The target is cytidine deaminase.

Target sequence: MHPEDWQALHDRLLPEAIAAAASAWCPHSEFPVGAALLTADDRVIRGCNVENVSFGLTNCAERSALFSAISQGLAAGSFKGMLVYAPKVPVISPCGACRQVMLELMALDCPVICVGHDPAATRHWTVGKLLPGAFCEF

Starting nanobody, numbered sequentially along the chain: QVQLVESGGGLVQPGGSLRLSCVASGFTSSNYVMNWFRQAPGKEREFVAGVFYSDDFKYYADSVKGRFTVSRDDAKNTVYLQMNSLKPEDTGVYYCKRTDYKEGIQLWGQGTQVTVSS

Modelled complex:
Amino acid sequence: MHPEDWQALHDRLLPEAIAAAASAWCPHSEFPVGAALLTADDRVIRGCNVENVSFGLTNCAERSALFSAISQGLAAGSFKGMLVYAPKVPVISPCGACRQVMLELMALDCPVICVGHDPAATRHWTVGKLLPGAFCEF
Amino acid sequence: QVQLVESGGGLVQPGGSLRLSCVASGFTSSNYVMNWFRQAPGKEREFVAGVFYSDDFKYYADSVKGRFTVSRDDAKNTVYLQMNSLKPEDTGVYYCKRTDYKEGIQLWGQGTQVTVSS
Repeated sequence: MHPEDWQALHDRLLPEAIAAAASAWCPHSEFPVGAALLTADDRVIRGCNVENVSFGLTNCAERSALFSAISQGLAAGSFKGMLVYAPKVPVISPCGACRQVMLELMALDCPVICVGHDPAATRHWTVGKLLPGAFCEF
Repeated sequence: QVQLVESGGGLVQPGGSLRLSCVASGFTSSNYVMNWFRQAPGKEREFVAGVFYSDDFKYYADSVKGRFTVSRDDAKNTVYLQMNSLKPEDTGVYYCKRTDYKEGIQLWGQGTQVTVSS
């Protein structure tokens, strides 16, 4: 992906991901995270983290966006990119559970942008690079 | 009953300043996040700035960093948005949004109009 394509994706999704983080339900950690998922028809689906006191039941922003997209009838593997934002760290990294869900629902070459409060720390990933060596066949 | 009321909007020239207020009433908890959003005509609401009550952590949209500051007066149950170096692109209706974990709600105010024009 060319640098200008990364910047265009970033500029399209960042305001949406920040808005999503502003809706986070994070009473236990107070660590808001927002995700913005770009659909094949250029719409954006937002997700935010929704915590539970039993942390194993907590749902991350990335999964919130992806599950919502599938619930709306969108096709797995059809997404054009995702941006994940967390204001309280220099840059966010998706957790292992989210990487596994991305692997199943997004194309391996689908861009994932990770953003925090430090623009210089912004990271560009593809789904395949987030979980290298994973089994993609069951 | 719980309520949020914004005030302090108005007409201002480019480069000017305004201070918006968001007054919360009826809440029994201080475990909240307060966020400012704005909406230009024909556009969706966009995030502007926010503050967590518990640790006073503040965060801003890139478009307003260095120009806008969020602050609180807990004695008045009020969150402020100080807007400096205003630009025409800052024009819109400004809303405060409270996520209150004790009340279990996310509540919007009614909005206050900000117009930046020559």

All structures here, and the effect of every substitution, are computed rather than measured.

How does N to Y at position 35 of the nanobody change affinity for the target?

Prediction: It probably raises it. In CDR1, N35 packs on target A22 and hydrogen bonds to its backbone. Tyrosine keeps only the packing, but binder K97 picks up a bond to that backbone. Binder E44 also gains a salt bridge to target R46, while binder F47 leaves A22. A broad ring may cover the small alanine better. This mutant becomes the parent, the best design so far, on which further substitutions are made.

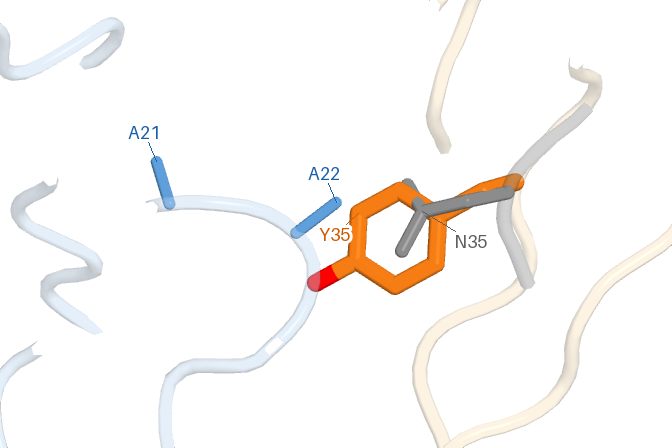
N to Y at position 35 beside target A21 and A22, with the old side chain gray, the new one orange and the target's residues blue. Only one of the repeated predictions is pictured each time, with dashes for its possible hydrogen bonds; the text counts only contacts that most of the models share.

What is the expected affinity change for T to I at position 99?

Prediction: None to speak of. This CDR3 threonine rests against target W25. Isoleucine also reaches target S23, to no evident benefit, so T99 stays.

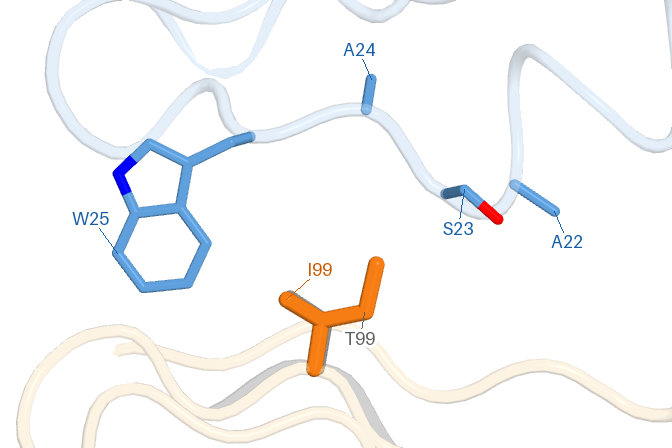
T to I at position 99, with target A22 through W25.

Does the mutant with S to R at position 54 lose affinity?

Prediction: No, affinity is about preserved. In CDR2, serine's hydrogen bond to target E30 gives way to packing and a salt bridge. The cost of ordering a long side chain may offset the charge pairing. The parent is unchanged.

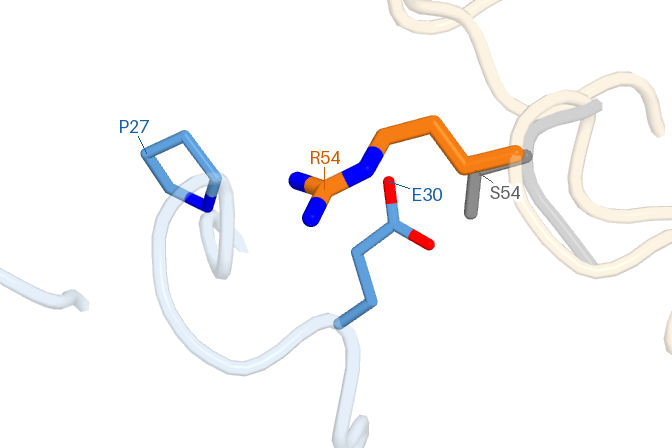
S to R at position 54, with target P27 and E30.

How does V to F at position 33 change affinity?

Prediction: It probably lowers it sharply. V33 in CDR1 has no stable contact with the target, and the phenylalanine mutant cannot be placed reliably, so contacts offer no explanation. The parent keeps valine.

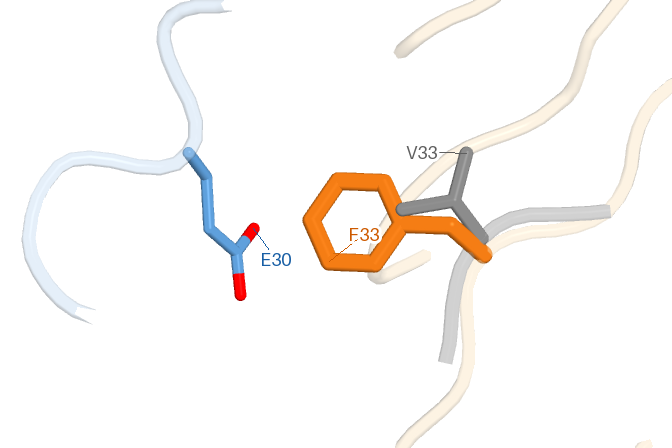
V to F at position 33, overlaid on the parent's pose near target E30.

What is the expected affinity change for I to E at position 105?

Prediction: A decrease. I105 in CDR3 grazes target W25, and glutamate makes no lasting contact. A charge may suit the edge of this aromatic patch poorly. I105 remains.

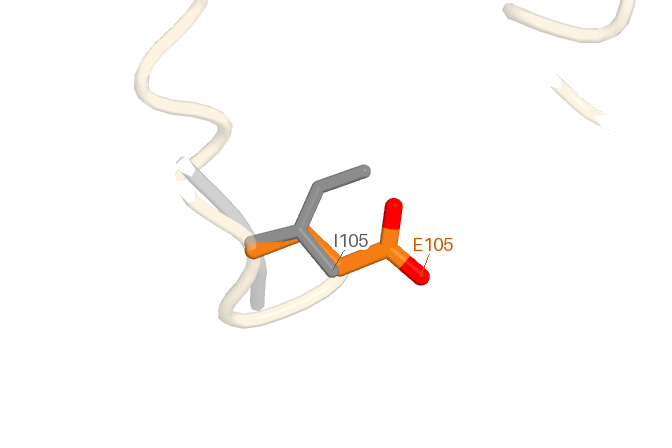
I to E at position 105, with no target residue near enough to show.

Does the mutant with S to H at position 54, D to Q at 55, Y to L at 59 and D to M at 100 lose affinity?

Prediction: Yes, a great deal, and its pose is uncertain. In the parent, S54 bonds to target E30, D55 pairs with target K88 despite lying near the like-charged E30, Y59 packs on target P87, and D100 brushes target W25. Losing a salt bridge and a ring could both matter, but the four effects cannot be separated. None is kept.

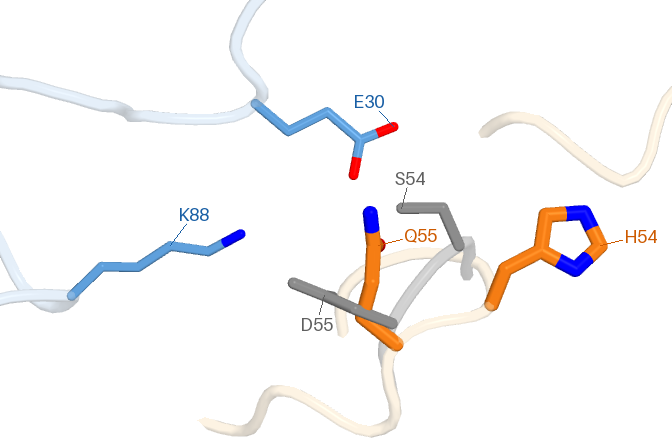
D to Q at 55 and S to H at 54, overlaid on the parent's pose with target E30 and K88.

How does T to V at position 99 change affinity?

Prediction: It probably leaves it unchanged. Valine trades packing on target W25 for glancing contacts with target A22 and A24, and binder E44 loses its salt bridge. Threonine stays, though any of the three beta-branched residues seems to serve.

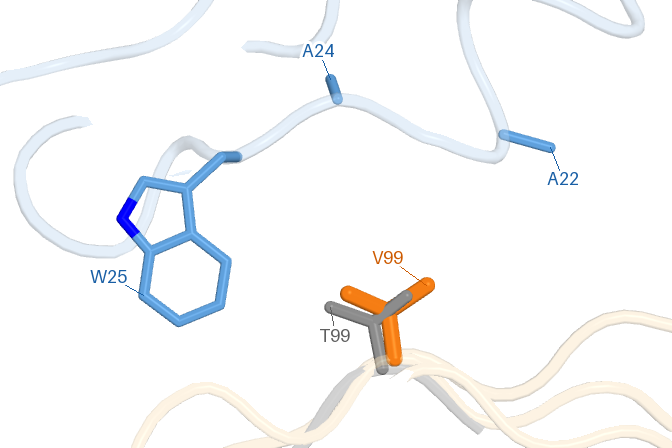
T to V at position 99, with target A22, A24 and W25.

What is the expected affinity change for F to N at position 52, S to K at 54, F to L at 57 and G to S at 104?

Prediction: A large decrease, with no dependable pose. The parent's F52 covers target E30, P32 and K88, and its F57 covers P87 and K88. Rings suit prolines and the hydrocarbon stem of lysine, so removing both is a plausible cause. However, S54 at target E30 and G104 near target W25 change too. The parent stands.

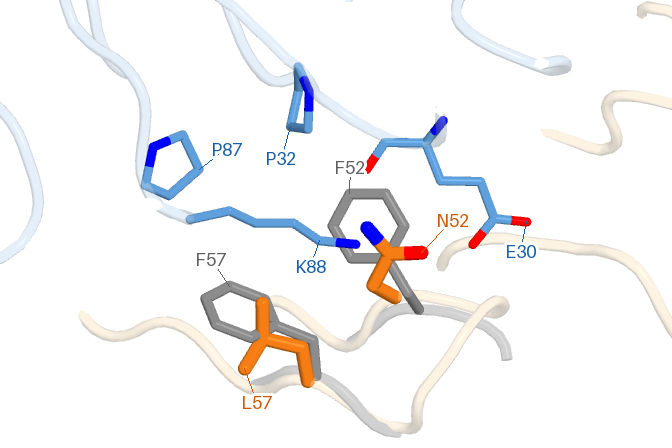
F to L at 57 and F to N at 52, overlaid on the parent's pose with target E30, P32, P87 and K88.

Does the mutant with F to I at position 52, D to N at 55, K to R at 97 and Y to P at 101 lose affinity?

Prediction: Yes, heavily, and no clear pose emerges. Besides altering two CDR2 contacts with target K88, this replaces K97, which hydrogen bonds to target A22 and S23, and Y101, which lies across target W25, C26 and P27. Proline could also reshape CDR3, but no single cause is isolated. All four are dropped.

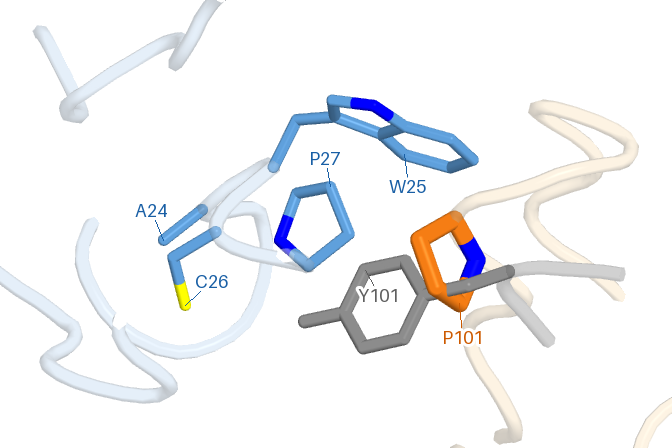
Y to P at position 101, overlaid on the parent's pose with target A24 through P27.

How do Y to T at position 35, D to L at 55, F to I at 57 and Y to R at 59 change affinity?

Prediction: They probably lower it greatly. The mutant gives up three rings that cover target A22, P87 and K88, along with the acid that pairs with K88. Its pose is unresolved, so blaming those losses is only an inference. The parent is retained.

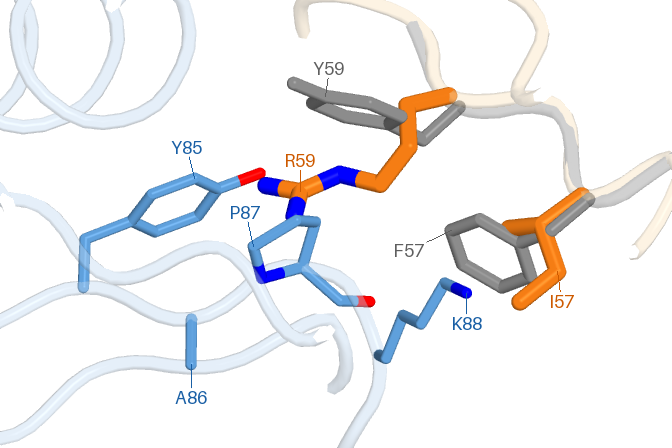
Y to R at 59 and F to I at 57, overlaid on the parent's pose with target Y85 through K88.

What is the expected affinity change for Y to L at position 35, F to Y at 52, Y to K at 101 and G to A at 104?

Prediction: A decrease. L35 and Y52 keep their predecessors' contacts, while A104 loses touch with target W25. K101 bonds to the backbone of target P27 and forms a salt bridge with target E30, but abandons W25 and C26. The pose shifts: binder F47 and Y59 reach target A22, binder F37 leaves it, and binder E44 loses its salt bridge. The new polar contacts may not repay the lost packing, and nothing is carried forward.

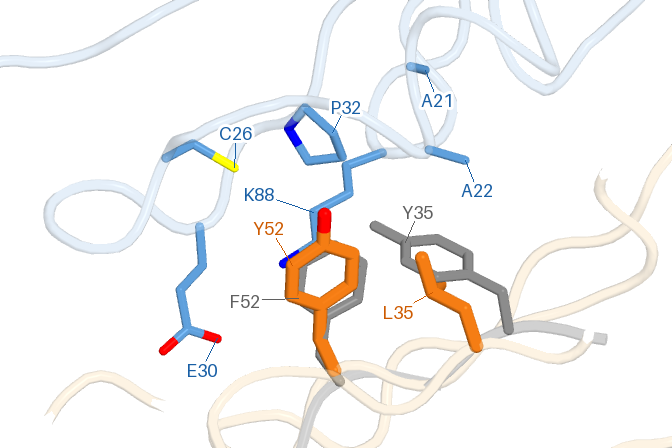
F to Y at 52 and Y to L at 35, with target A22, E30, P32 and K88.

Does the mutant with N to H at position 31, V to F at 33, S to R at 54 and Y to F at 101 lose affinity?

Prediction: No, it gains affinity. In CDR1, N31 only skims target E30, whereas H31 hydrogen bonds to it and both packs on and bonds to target P27. F33 now sits against target C26 and E30, while binder F52 leaves E30. R54 forms a salt bridge with E30, and F101 preserves the tyrosine's packing.

Alone, F33 was strongly unfavorable and R54 neutral, so the value of a substitution evidently depends on its neighbors. All four enter the new parent, with the credit undivided.

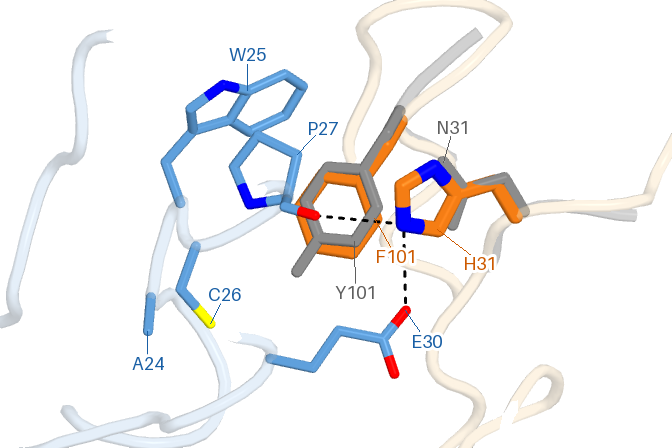
Y to F at 101 and N to H at 31, with target W25, C26, P27 and E30.

How does G to R at position 104 change affinity?

Prediction: It probably raises it. Glycine hardly reaches target W25, but arginine packs against it. A long side chain with a flat, positive tip is a natural partner for tryptophan's ring, which may explain the gain. R104 joins the parent.

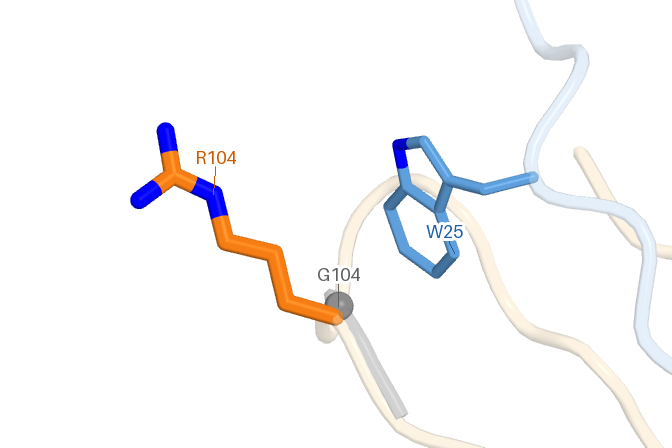
G to R at position 104, with target W25.

What is the expected affinity change for F to Y at position 33, R to T at 54, D to E at 55 and F to L at 57?

Prediction: A steep decrease, with the pose in doubt. In the parent, F33 and R54 pack on target E30, while D55 and F57 hold target K88. Both patches change at once, leaving the cause open. The parent stays.

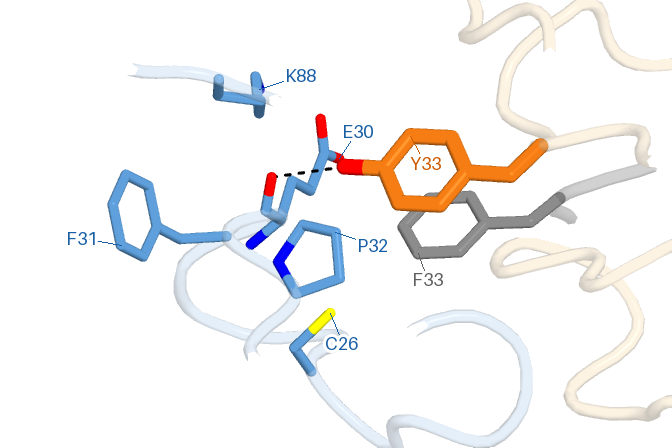
F to Y at position 33, with target C26, E30, F31, P32 and K88.

Does the mutant with F to Y at position 33, F to Y at 57, Y to F at 59 and K to H at 97 lose affinity?

Prediction: Yes, by a wide margin, and it has no trustworthy pose. Three substitutions merely add or remove a hydroxyl, on rings facing target C26 and E30 or the stretch from Y85 to K88. The shorter H97 may miss lysine's bonds to target A22 and S23, though this is not tested separately. None is adopted.

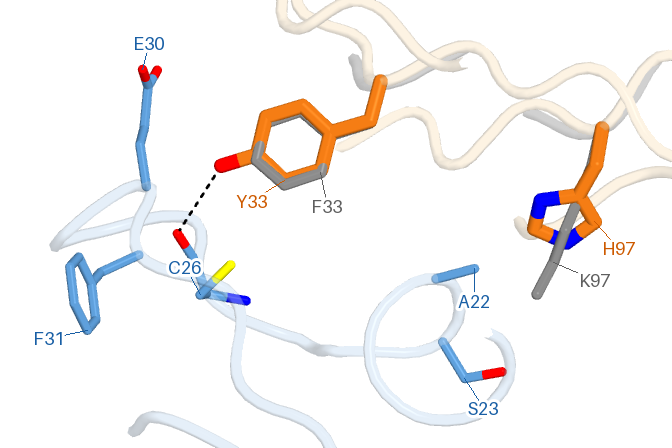
F to Y at 33 and K to H at 97, with target A22, S23, C26, E30 and F31.

How does D to Y at position 100 change affinity?

Prediction: It probably lowers it substantially. D100 in CDR3 only brushes target W25, and tyrosine finds no stable partner. Elsewhere, binder H31 stops packing on target P27 and binder Q106 loses its hold on target S23. These indirect losses suggest that aspartate supports the loop's shape. It is kept.

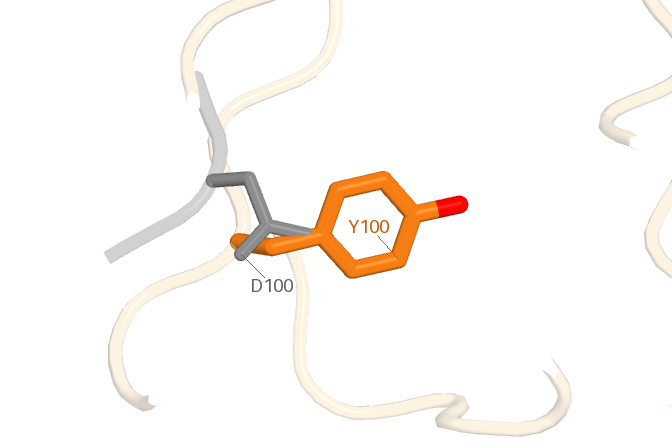
D to Y at position 100, with no target residue near enough to show.

What is the expected affinity change for F to Y at position 33 alone?

Prediction: A large decrease. Tyrosine still packs on target C26 and E30, and even adds hydrogen bonds to E30 and the C26 backbone, so the contacts do not explain the result. Burying the hydroxyl may cost more than those bonds return. This substitution could be enough to account for both earlier mutants that contain it. F33 stays.

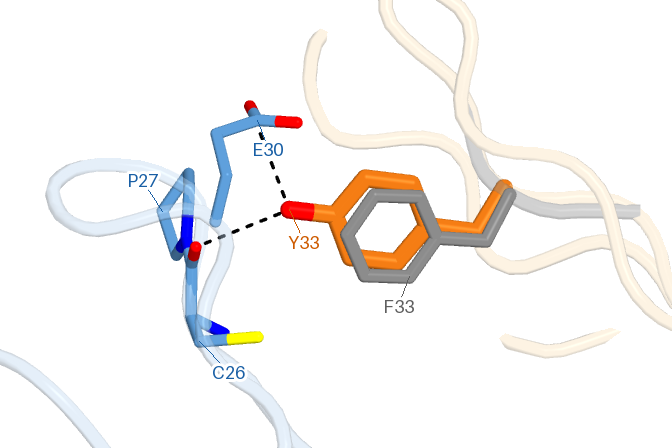
F to Y at position 33, with target C26, P27 and E30.

Does the mutant with D to R at position 100 lose affinity?

Prediction: Yes, severely, and its pose cannot be settled. Aspartate's slight contact with target W25 seems too little to explain this. As with tyrosine, and the methionine tried in combination, a disturbed CDR3 is one possibility. D100 is retained.

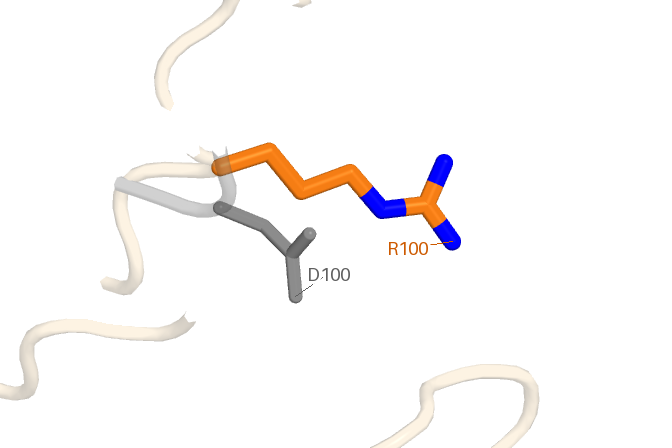
D to R at position 100, overlaid on the parent's pose with no target residue near enough to show.

The best design overall carries N to H at 31, V to F at 33, N to Y at 35, S to R at 54, Y to F at 101 and G to R at 104. Its interface is modelled with confidence, and it is predicted to bind far better than the starting nanobody.

Final sequence: QVQLVESGGGLVQPGGSLRLSCVASGFTSSHYFMYWFRQAPGKEREFVAGVFYRDDFKYYADSVKGRFTVSRDDAKNTVYLQMNSLKPEDTGVYYCKRTDFKERIQLWGQGTQVTVSS

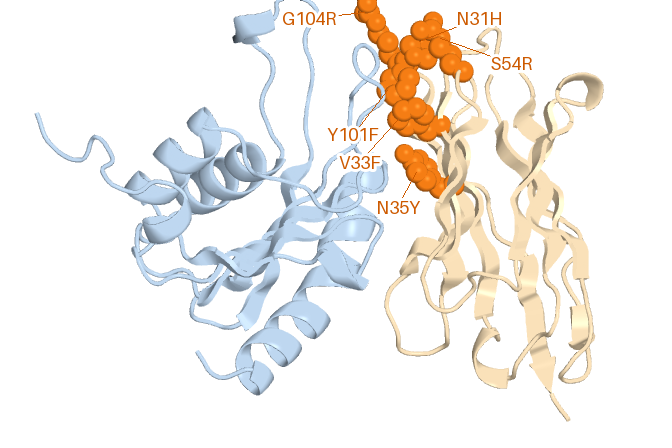
The final complex, with the target pale blue, the binder pale orange and the substituted side chains as orange spheres.

Against this target, the predictions favor aromatic cover over three patches. Binder Y35 and framework F37 and F47 lie on the helix bearing target I18, A19 and A22. Binder F33 and F101, joined by H31 and R104, cover the target loop from W25 to E30. Binder F52, F57 and Y59 meet target P32, Y85, P87 and K88.

Polar contacts complete the modelled interface: binder K97 and Q106 at target S23, H31 at target E30, D55 at target K88 and E44 at target R46. Position 99 tolerates threonine, valine or isoleucine, and position 54 serine or arginine, at least where each was tested singly.

The predictions argue against tyrosine at 33, glutamate at 105 and replacing D100, despite its slight contact. They also disfavor every combination tried that removes an interface ring, and they support phenylalanine at 33 only alongside the substitutions that came with it.